# A minibinder meets the dehydratase FabZ

An arginine stands out from a strand of the target, flanked in sequence by phenylalanines, so that charge, nonpolar surface and backbone hydrogen bonding are offered side by side. The target is 3-hydroxyacyl-[acyl-carrier-protein] dehydratase FabZ from Acidobacteriota, and its designed partner is an 86-residue minibinder.

Target sequence: MEYLALLPHTPPMRLVEDVVSVEPGVQAVCRRQTRQGDFYFQGHFPDRPVVPAVVLIELLAQTGGLAAGAPRPGEPHRPHALRLAAVDGFRFPAGCGADVLLEATARIAGRLGGLFKIEGTVTADGVVVAKGSLTLADVGTRG

Starting binder: SRRIPILKGRTMGNFPSEDPDLMPVNIYWFERMPDGELSANMVIVNLPADPEADAEGRAIAEEIFDRIPNVEEVWIALPDPQLYRR

Predicted starting complex, target first:
């Protein structure tokens, strides 16, 4: 299964570049290399690139979307529209800039109907730069 | 979110909105915690499409700043993202 293709995003908004693992309904691990000149560094900041907090949240949300939306083995694939619906007290213990490897780990901590509670972390070259909980909502597919 | 009256009835509970004149937008706010770390929160709100979205976004940001202590930033992800600071 090529899990990257399950994300509806395209570059530059598809922040996930590499899918390390997906255990459907359980967990996913994804990576992104930050680079000089990435779009989210423009103006953030002129002399010092810093990955914005919202970018780290979105990277984890895309990673959690794979964990929540990937079909289990033997189940028919059904397209899901998963949307980041809430973030509650997400923390940023350290910052990071260009030329680091981001790794996002997203675990399904709970499910209620079409809502998935995701717990996760983002590391930059092994250092935790973001951690917390977010909620993804299954908004269905509109034809 | 529960202590922000302007958001009452507009959050994810009506999701997706059946009203074609509304669009879902992400509203982030960032609080400076006593330990010095930044803490992020986000809810989805259904807002009118342009041009009314800018006025609604500003009103929401002002209420967040007024109601929640130690908020440093509010981001509203409209078609053109809006950053609000005090």
């Amino acid at each position: 299964m090529e899990y990257l293709a399950l994300l509806p995003h395209t570059p530059p908004m598809r922040l996930v570049e590499d899918v390390v693992s997906v255990e459907p309904g359980v967990q996913a691990v994804c990576r992104r290399q930050t680079r000089q000149g990435d779009f989210y560094f423009q103006g953030h900041f002129p002399d010092r690139p810093v990955v914005p907090a919202v970018v780290l949240i979105e990277l984890l949300a895309q990673t959690g979307g794979l964990a929540a939306g990937a079909p289990r083995p033997g189940e028919p694939h059904r397209p899901h529209a998963l949307r980041l619906a809430a973030v509650d007290g997400f923390r940023f213990p350290a910052g990071c800039g260009a030329d680091v490897l981001l790794e996002a780990t997203a675990r399904i901590a709970g499910r209620l109907g079409g809502l998935f509670k995701i717990e996760g972390t983002v590391t930059a070259d092994g250092v935790v730069v973001a951690k917390g909980s977010l909620t993804l909502a299954d908004v269905g597919t509109r034809g | 979110s529960r202590r922000i009256p302007i958001l009452k009835g507009r959050t994810m509970g009506n999701f997706p909105s059946e009203d074609p004149d509304l669009m879902p937008v992400n509203i982030y706010w960032f609080e400076r915690m006593p330990d010095g770390e930044l803490s992020a929160n986000m809810v989805i709100v259904n807002l009118p499409a342009d041009p009314e979205a800018d006025a609604e976004g500003r009103a929401i940001a002002e209420e967040i700043f007024d109601r929640i202590p130690n908020v440093e930033e509010v981001w509203i992800a409209l078609p053109d993202p809006q950053l609000y600071r005090r």

All structures here are computer models, and the effects on binding are predicted from them, not measured. Target residues are always identified as such; the others belong to the binder.

At the start, the binder's third strand pairs with the target's backbone through A40 and M42. Y28 and F30, on the second strand, cover a helical patch around target V54, while D35 and E37 form salt bridges with the arginine, target R91.

## A40→E + V43→S

A40 bonds to the backbone of target G89 and F90 and rests against target F92; V43 only grazes target A85. Predicted binding is greatly diminished by this pair of replacements, and the starting design stays. No reliable pose emerges. Glutamate may be too large and charged for alanine's nonpolar surroundings.

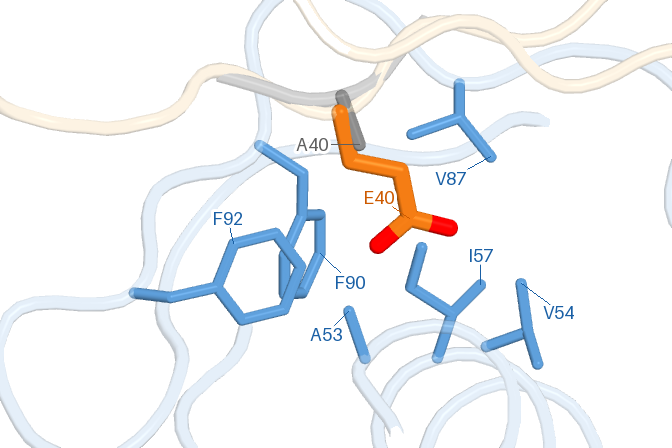
A40→E laid onto the earlier pose, with the old side chain gray, the new one orange and target residues, including I57, F90 and F92, blue. Throughout, dashed lines are the polar contacts of just the one model drawn; a bond that most other predictions lack is treated as absent in the text.

## F15→P + L83→E

Both positions lie in loops: F15 contacts target R83, A137 and V139, whereas L83 has no steady partner. The prediction is a large improvement, making this the best design so far.

The pose shifts. P15 retains target V139, E83 brushes target R142, L7 reaches target M13 and F39, and R10 meets target P8. Hydrogen bonds to target G89 are lost. The gain may come from the repositioning, though neither replacement can be credited alone.

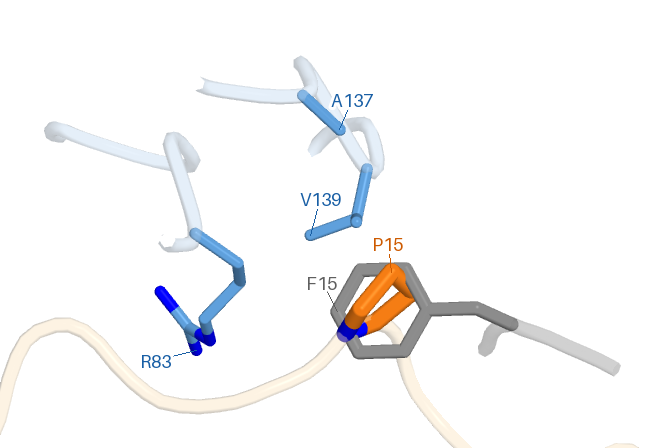
F15→P beside target R83, A137 and V139, with the old binder laid onto the new pose.

## P5→F + A77→L

P5, on the first strand, and A77, on the fourth, make no lasting contact with the target. Replacing them raises predicted affinity, and both changes are carried forward. F5 lies against target H44 and L77 against target V54, while R3 gains target F45. The larger nonpolar side chains probably fill space left empty before.

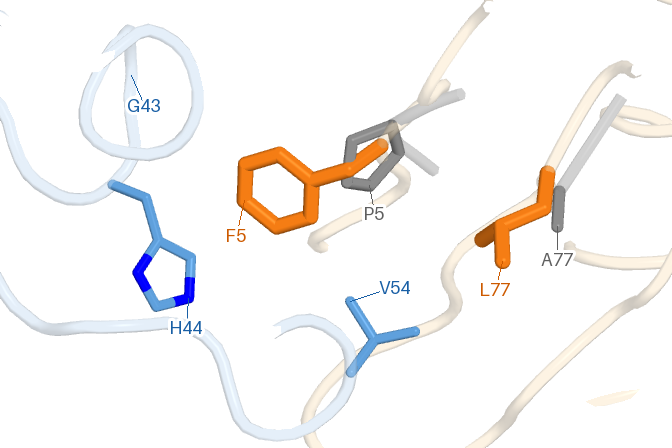
P5→F + A77→L with target G43, H44 and V54.

## L38→K + A40→V

On the third strand, L38 and A40 bond to the backbone of target F92 and F90, respectively, and both nestle against target F92. Judged against the best design so far, this candidate's modelled hold is far looser. Both backbone bonds vanish, as does the bridge from D35 to target R91. Added charge, branching or both may disrupt the strand pairing.

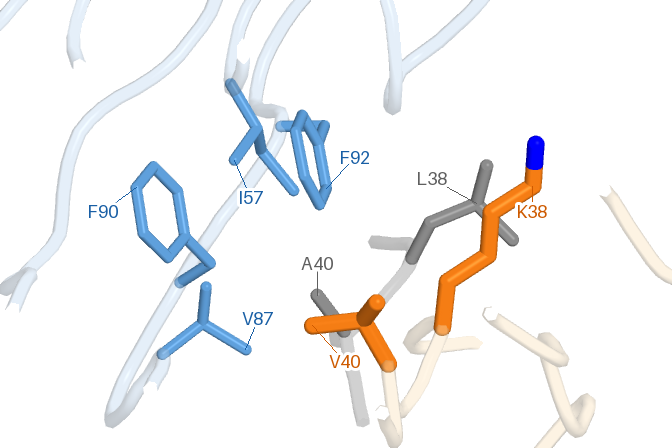
L38→K + A40→V among target I57, V87, F90 and F92.

## R10→L + G13→A

In the loop after the first strand, R10 contacts target P8 and H9, and G13 skims target R83 and L84. For this candidate, computed affinity declines. L10 moves to target M13, L15 and E58, and A13 meets target R83. However, L7 loses target M13 and T11 loses target E58, suggesting that the leucine displaces its own neighbours.

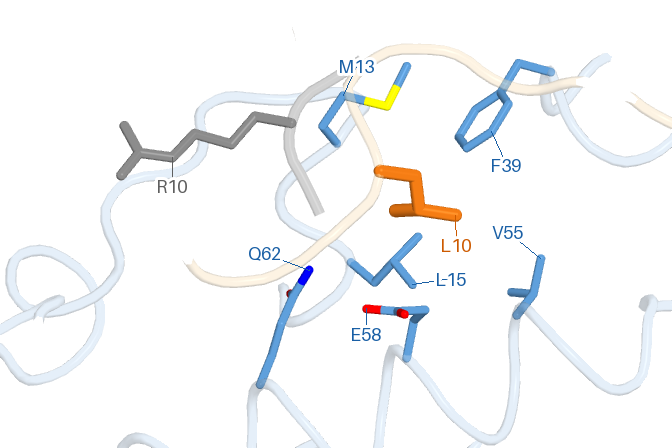
R10→L near target M13, L15 and E58, with the old binder laid onto the new pose.

## P15→G + F30→Y

P15 now leans on target R83, and F30 covers target A53, V54, I57 and F92. Binding is predicted to be diminished by these replacements. Y30 hydrogen-bonds to the backbone of target V54 but gives up target I57, and G15 scarcely reaches target R83. The new bond may not repay the lost packing and a more flexible loop.

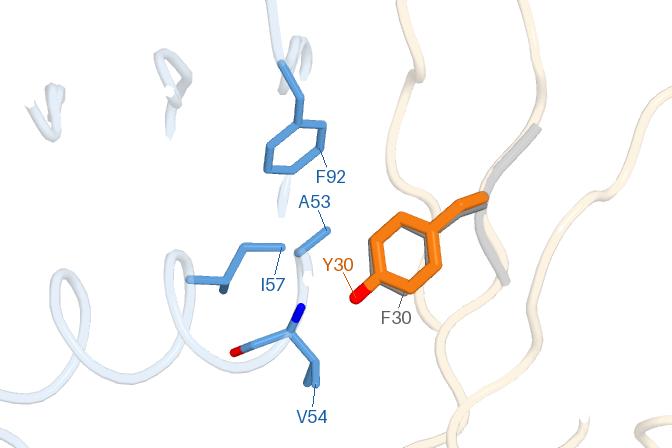
F30→Y with target A53, V54, I57 and F92.

## R3→V + T11→Y

Loop residue R3 rests on target F45; T11 contacts target E58 and bonds through its backbone to target H9. The computed result is a large setback. V3 has no steady partner, and Y11 makes only glancing contact. The third strand regains hydrogen bonds while L7, R10 and F30 lose contacts, perhaps because the loop cannot seat a bulky ring.

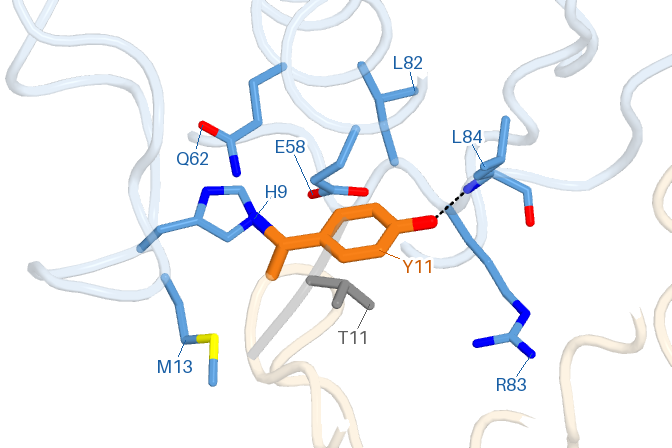
T11→Y amid target residues including H9, E58 and Q62.

## I44→M + E73→D

I44, on the third strand, touches target A85; E73, on the fourth, hydrogen-bonds to target H44. Together the replacements sharply lower predicted affinity. M44 turns to target R83, D73 loses the hydrogen bond, and L38 loses its backbone bond to target F92. Aspartate keeps the charge but may lack the necessary reach.

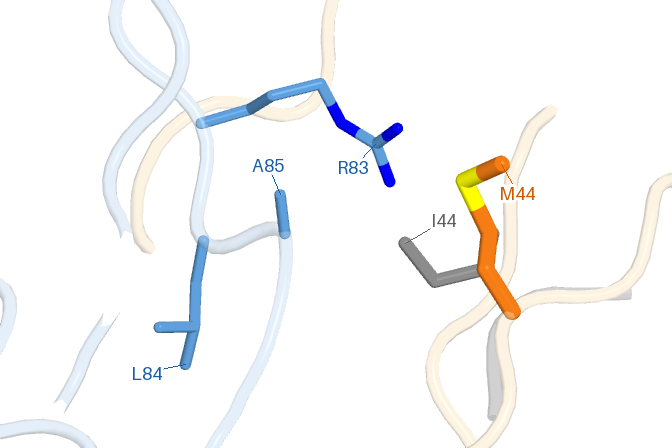
I44→M alongside target R83, L84 and A85.

## E37→R + A40→S

E37 forms a salt bridge with target R91, and A40 pairs with target F90. Expected affinity declines steeply for this candidate. Both new residues make only faint contact, and M33 and D35 also let go of target R91. Repulsion between arginines is a plausible cause, as is a hydroxyl in a nonpolar recess.

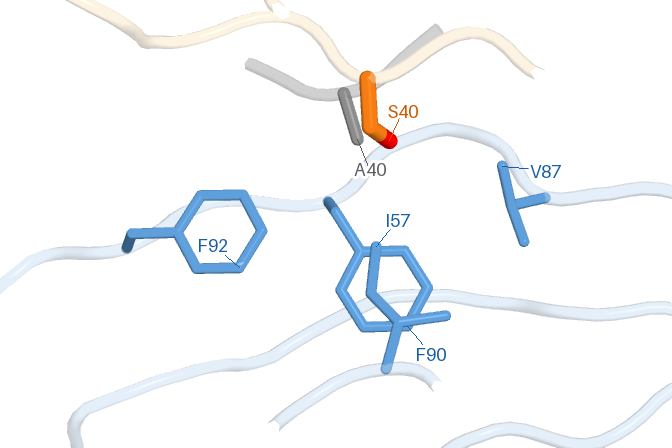
A40→S facing target I57, V87, F90 and F92.

## R10→S + M33→D

R10 lies against target P8 and H9, and M33, on the second strand, against target R91. Compared with the best design so far, the predicted grip is looser. S10 keeps only target H9, D33 finds no steady partner, and D35 loses its salt bridge. Target R91 may be better served by methionine's packing than by another nearby acid.

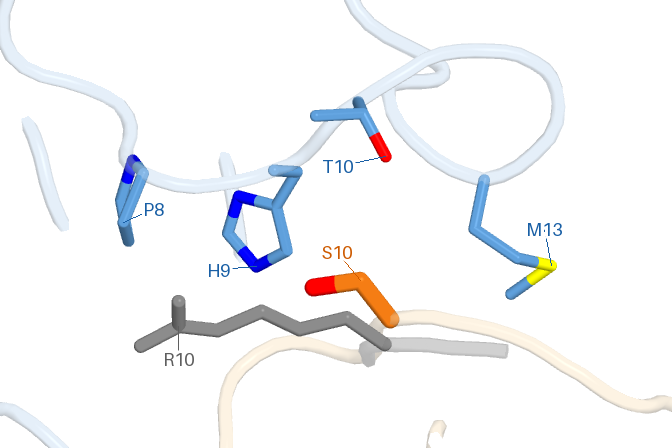
R10→S with target P8, H9, T10 and M13.

## E37→W + S39→F

Besides its salt bridge, E37 contacts target F92 and P93; its strand neighbour S39 only brushes the target. Modelled binding is diminished by the aromatic pair. Both rings settle against target R91, but the E37 bridge and the M33 contact there disappear. Nonpolar bulk seems an incomplete substitute for charge pairing.

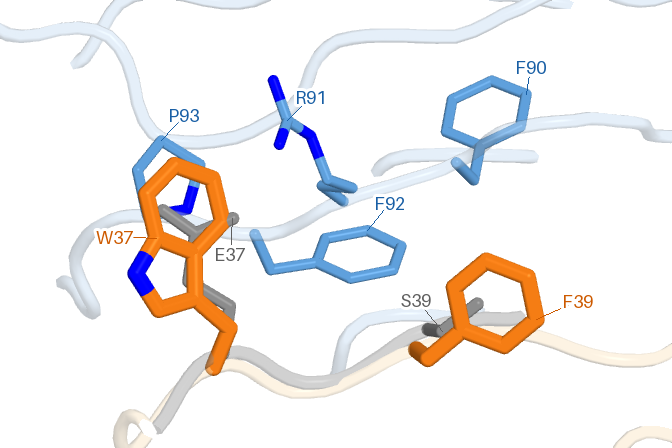
E37→W + S39→F along target F90, R91, F92 and P93.

## R3→G + I44→L

R3 touches target F45, and I44 touches target A85. The prediction amounts to a major setback. The pose shifts, and L44 gains a backbone bond to target A85, but G3 is disengaged, F5 leaves target H44, and L7 leaves target M13 and F39. Extra strand pairing apparently cannot compensate for releasing the binder's N-terminal segment.

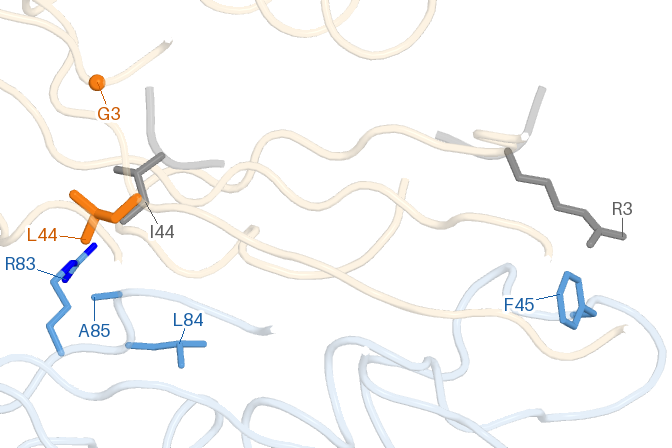
R3→G + I44→L with target F45, R83, L84 and A85.

## D35→W + A40→V

D35 reaches from a loop to pair with target R91, while A40 sits against target F90 and F92. Replacing both greatly lowers computed affinity. The model cannot place this candidate reliably, so contacts offer no explanation.

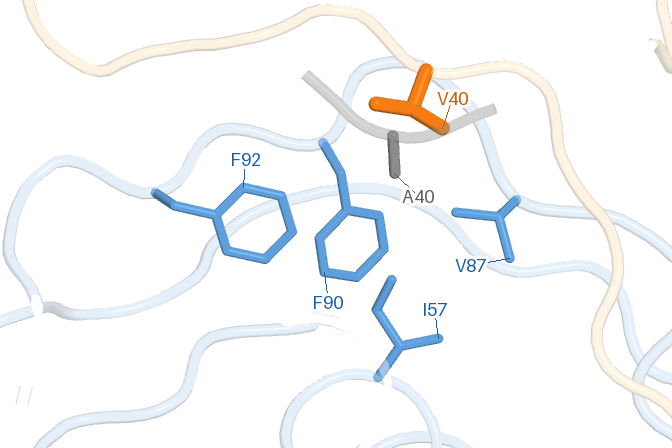
A40→V near target I57, V87, F90 and F92.

## P24→D + F65→L

P24, on the second strand, touched target R83 at the start but now has no steady contact; neither has F65, in the helix. Predicted affinity improves, and this candidate becomes the best design so far. D24 forms a salt bridge with target R83, although T11 loses its bond to target H9. With L65 still uninvolved, the bridge is a plausible explanation, but the replacements are not tested separately.

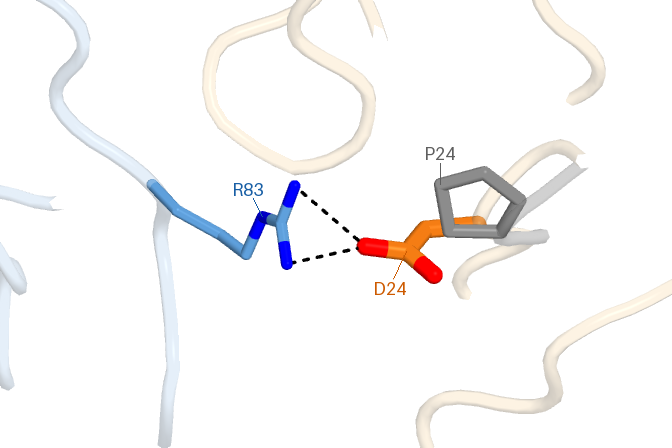
P24→D beside target R83.

## L7→K + L38→G

L7, on the first strand, contacts target M13 and F39; L38 both packs against and bonds to target F92. Relative to the best design so far, the modelled hold is much looser. K7 only grazes target F39 and Q42, and G38 keeps the backbone bond without the packing. Losing leucine's nonpolar surface at either site could be responsible.

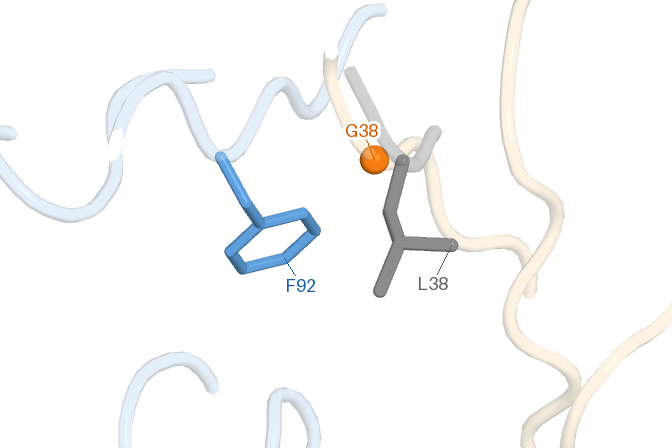
L38→G next to target F92.

## A40→V + W75→Y

A40 pairs with target F90, and W75, on the fourth strand, spans target H44, P52 and V54. Predicted binding is strongly diminished here. Y75 keeps those partners and adds a hydrogen bond to target H44, but V40 loses its backbone bond, and M33 and D35 release target R91. Valine may be wedging the strands apart.

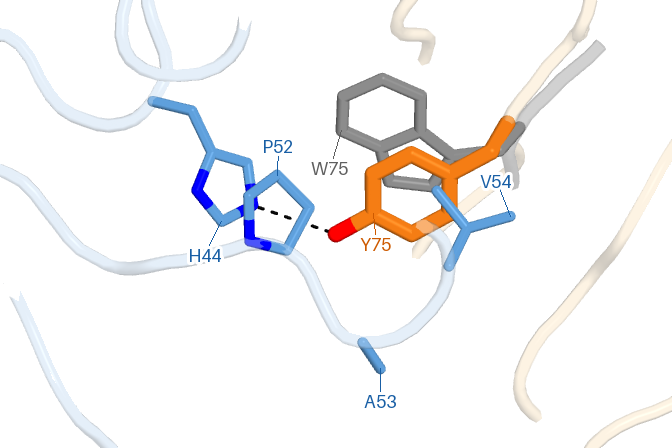
W75→Y with target H44, P52, A53 and V54.

## R10→L + W75→S

R10 contacts target P8 and H9, while W75 covers target H44, P52 and V54. The modelled outcome is a severe setback. L10 makes only marginal contact, and S75 retains just target V54. F5 picks up target Y40 and P52, which seemingly cannot make up for the missing arginine and tryptophan.

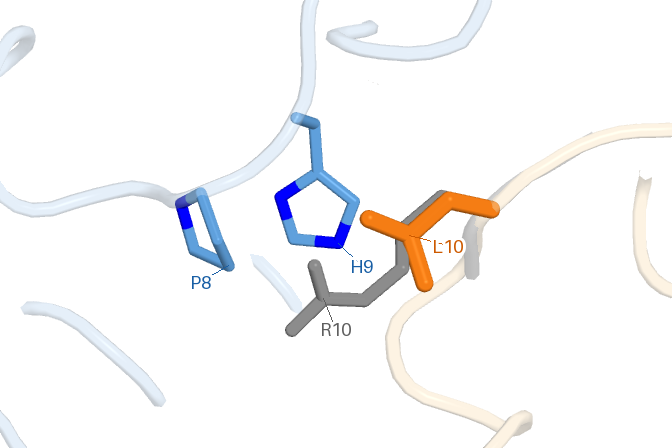
R10→L beside target P8 and H9.

## L7→M + R58→Y

L7 rests on target M13 and F39; R58, in the helix, has no steady target contact. These replacements leave predicted affinity essentially unchanged and are not kept. M7 holds the same partners and Y58 gains none, suggesting that methionine can stand in for leucine.

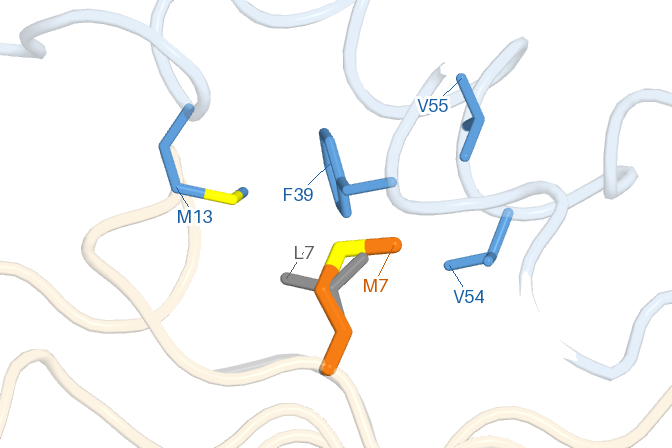
L7→M with target M13, F39, V54 and V55.

## L7→M + R67→A

The leucine facing target M13 and F39 is replaced again, now alongside R67, another helix residue without a target partner. Computed affinity holds about steady, and the best design so far stays. M7 again preserves the contacts, and A67 makes none, consistent with a patch that accepts either nonpolar side chain.

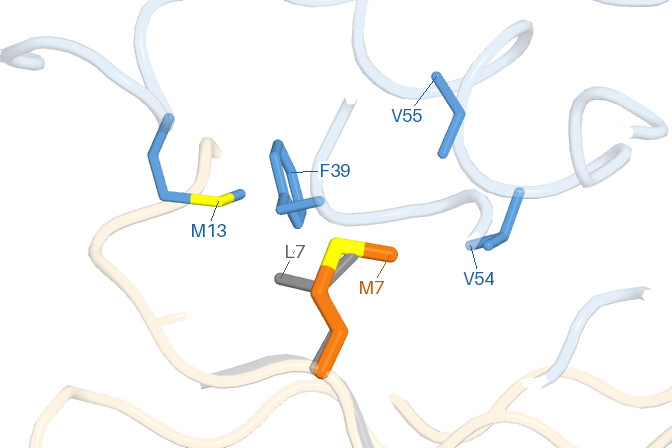
L7→M in this candidate, surrounded by target M13, F39, V54 and V55.

## The resulting design

The overall best carries P5→F + F15→P + P24→D + F65→L + A77→L + L83→E. It is predicted to bind far better than the start, and its interface is modelled with confidence.

Final binder: SRRIFILKGRTMGNPPSEDPDLMDVNIYWFERMPDGELSANMVIVNLPADPEADAEGRAIAEEILDRIPNVEEVWILLPDPQEYRR

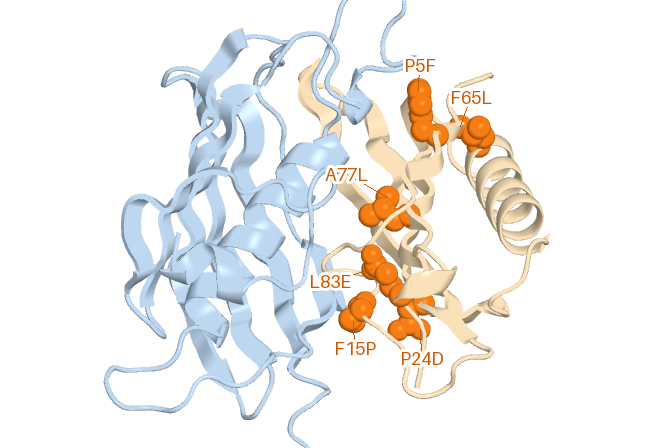
The whole final complex, with the target pale blue, the binder pale orange and side chains that differ from the start as orange spheres.

## What FabZ asks of a binder

Because replacements come in pairs, preferences at single positions are inferences. The predictions favor a strand paired with target F90 and F92, with leucine at binder position 38 and alanine at 40. Every candidate that enlarges that alanine fares far worse. They also favor acids facing the target's arginines: D24 for target R83, and D35 and E37, supported by M33, for target R91.

Around this strand, the predictions favor broad nonpolar cover: Y28, F30, W75 and L77 around target V54, F5 on target H44, and leucine or methionine at position 7. M12, never varied, lies among target H9, A61, L82 and L136. The long polar side chains R3, R10 and E73 appear worth retaining, as do T11 and I44.

The predictions disfavor charge on nonpolar patches, loss of the salt bridges, and trimming of side chains such as L38 and W75. Above all, they favor keeping the whole interface seated over adding a hydrogen bond at the expense of packing elsewhere.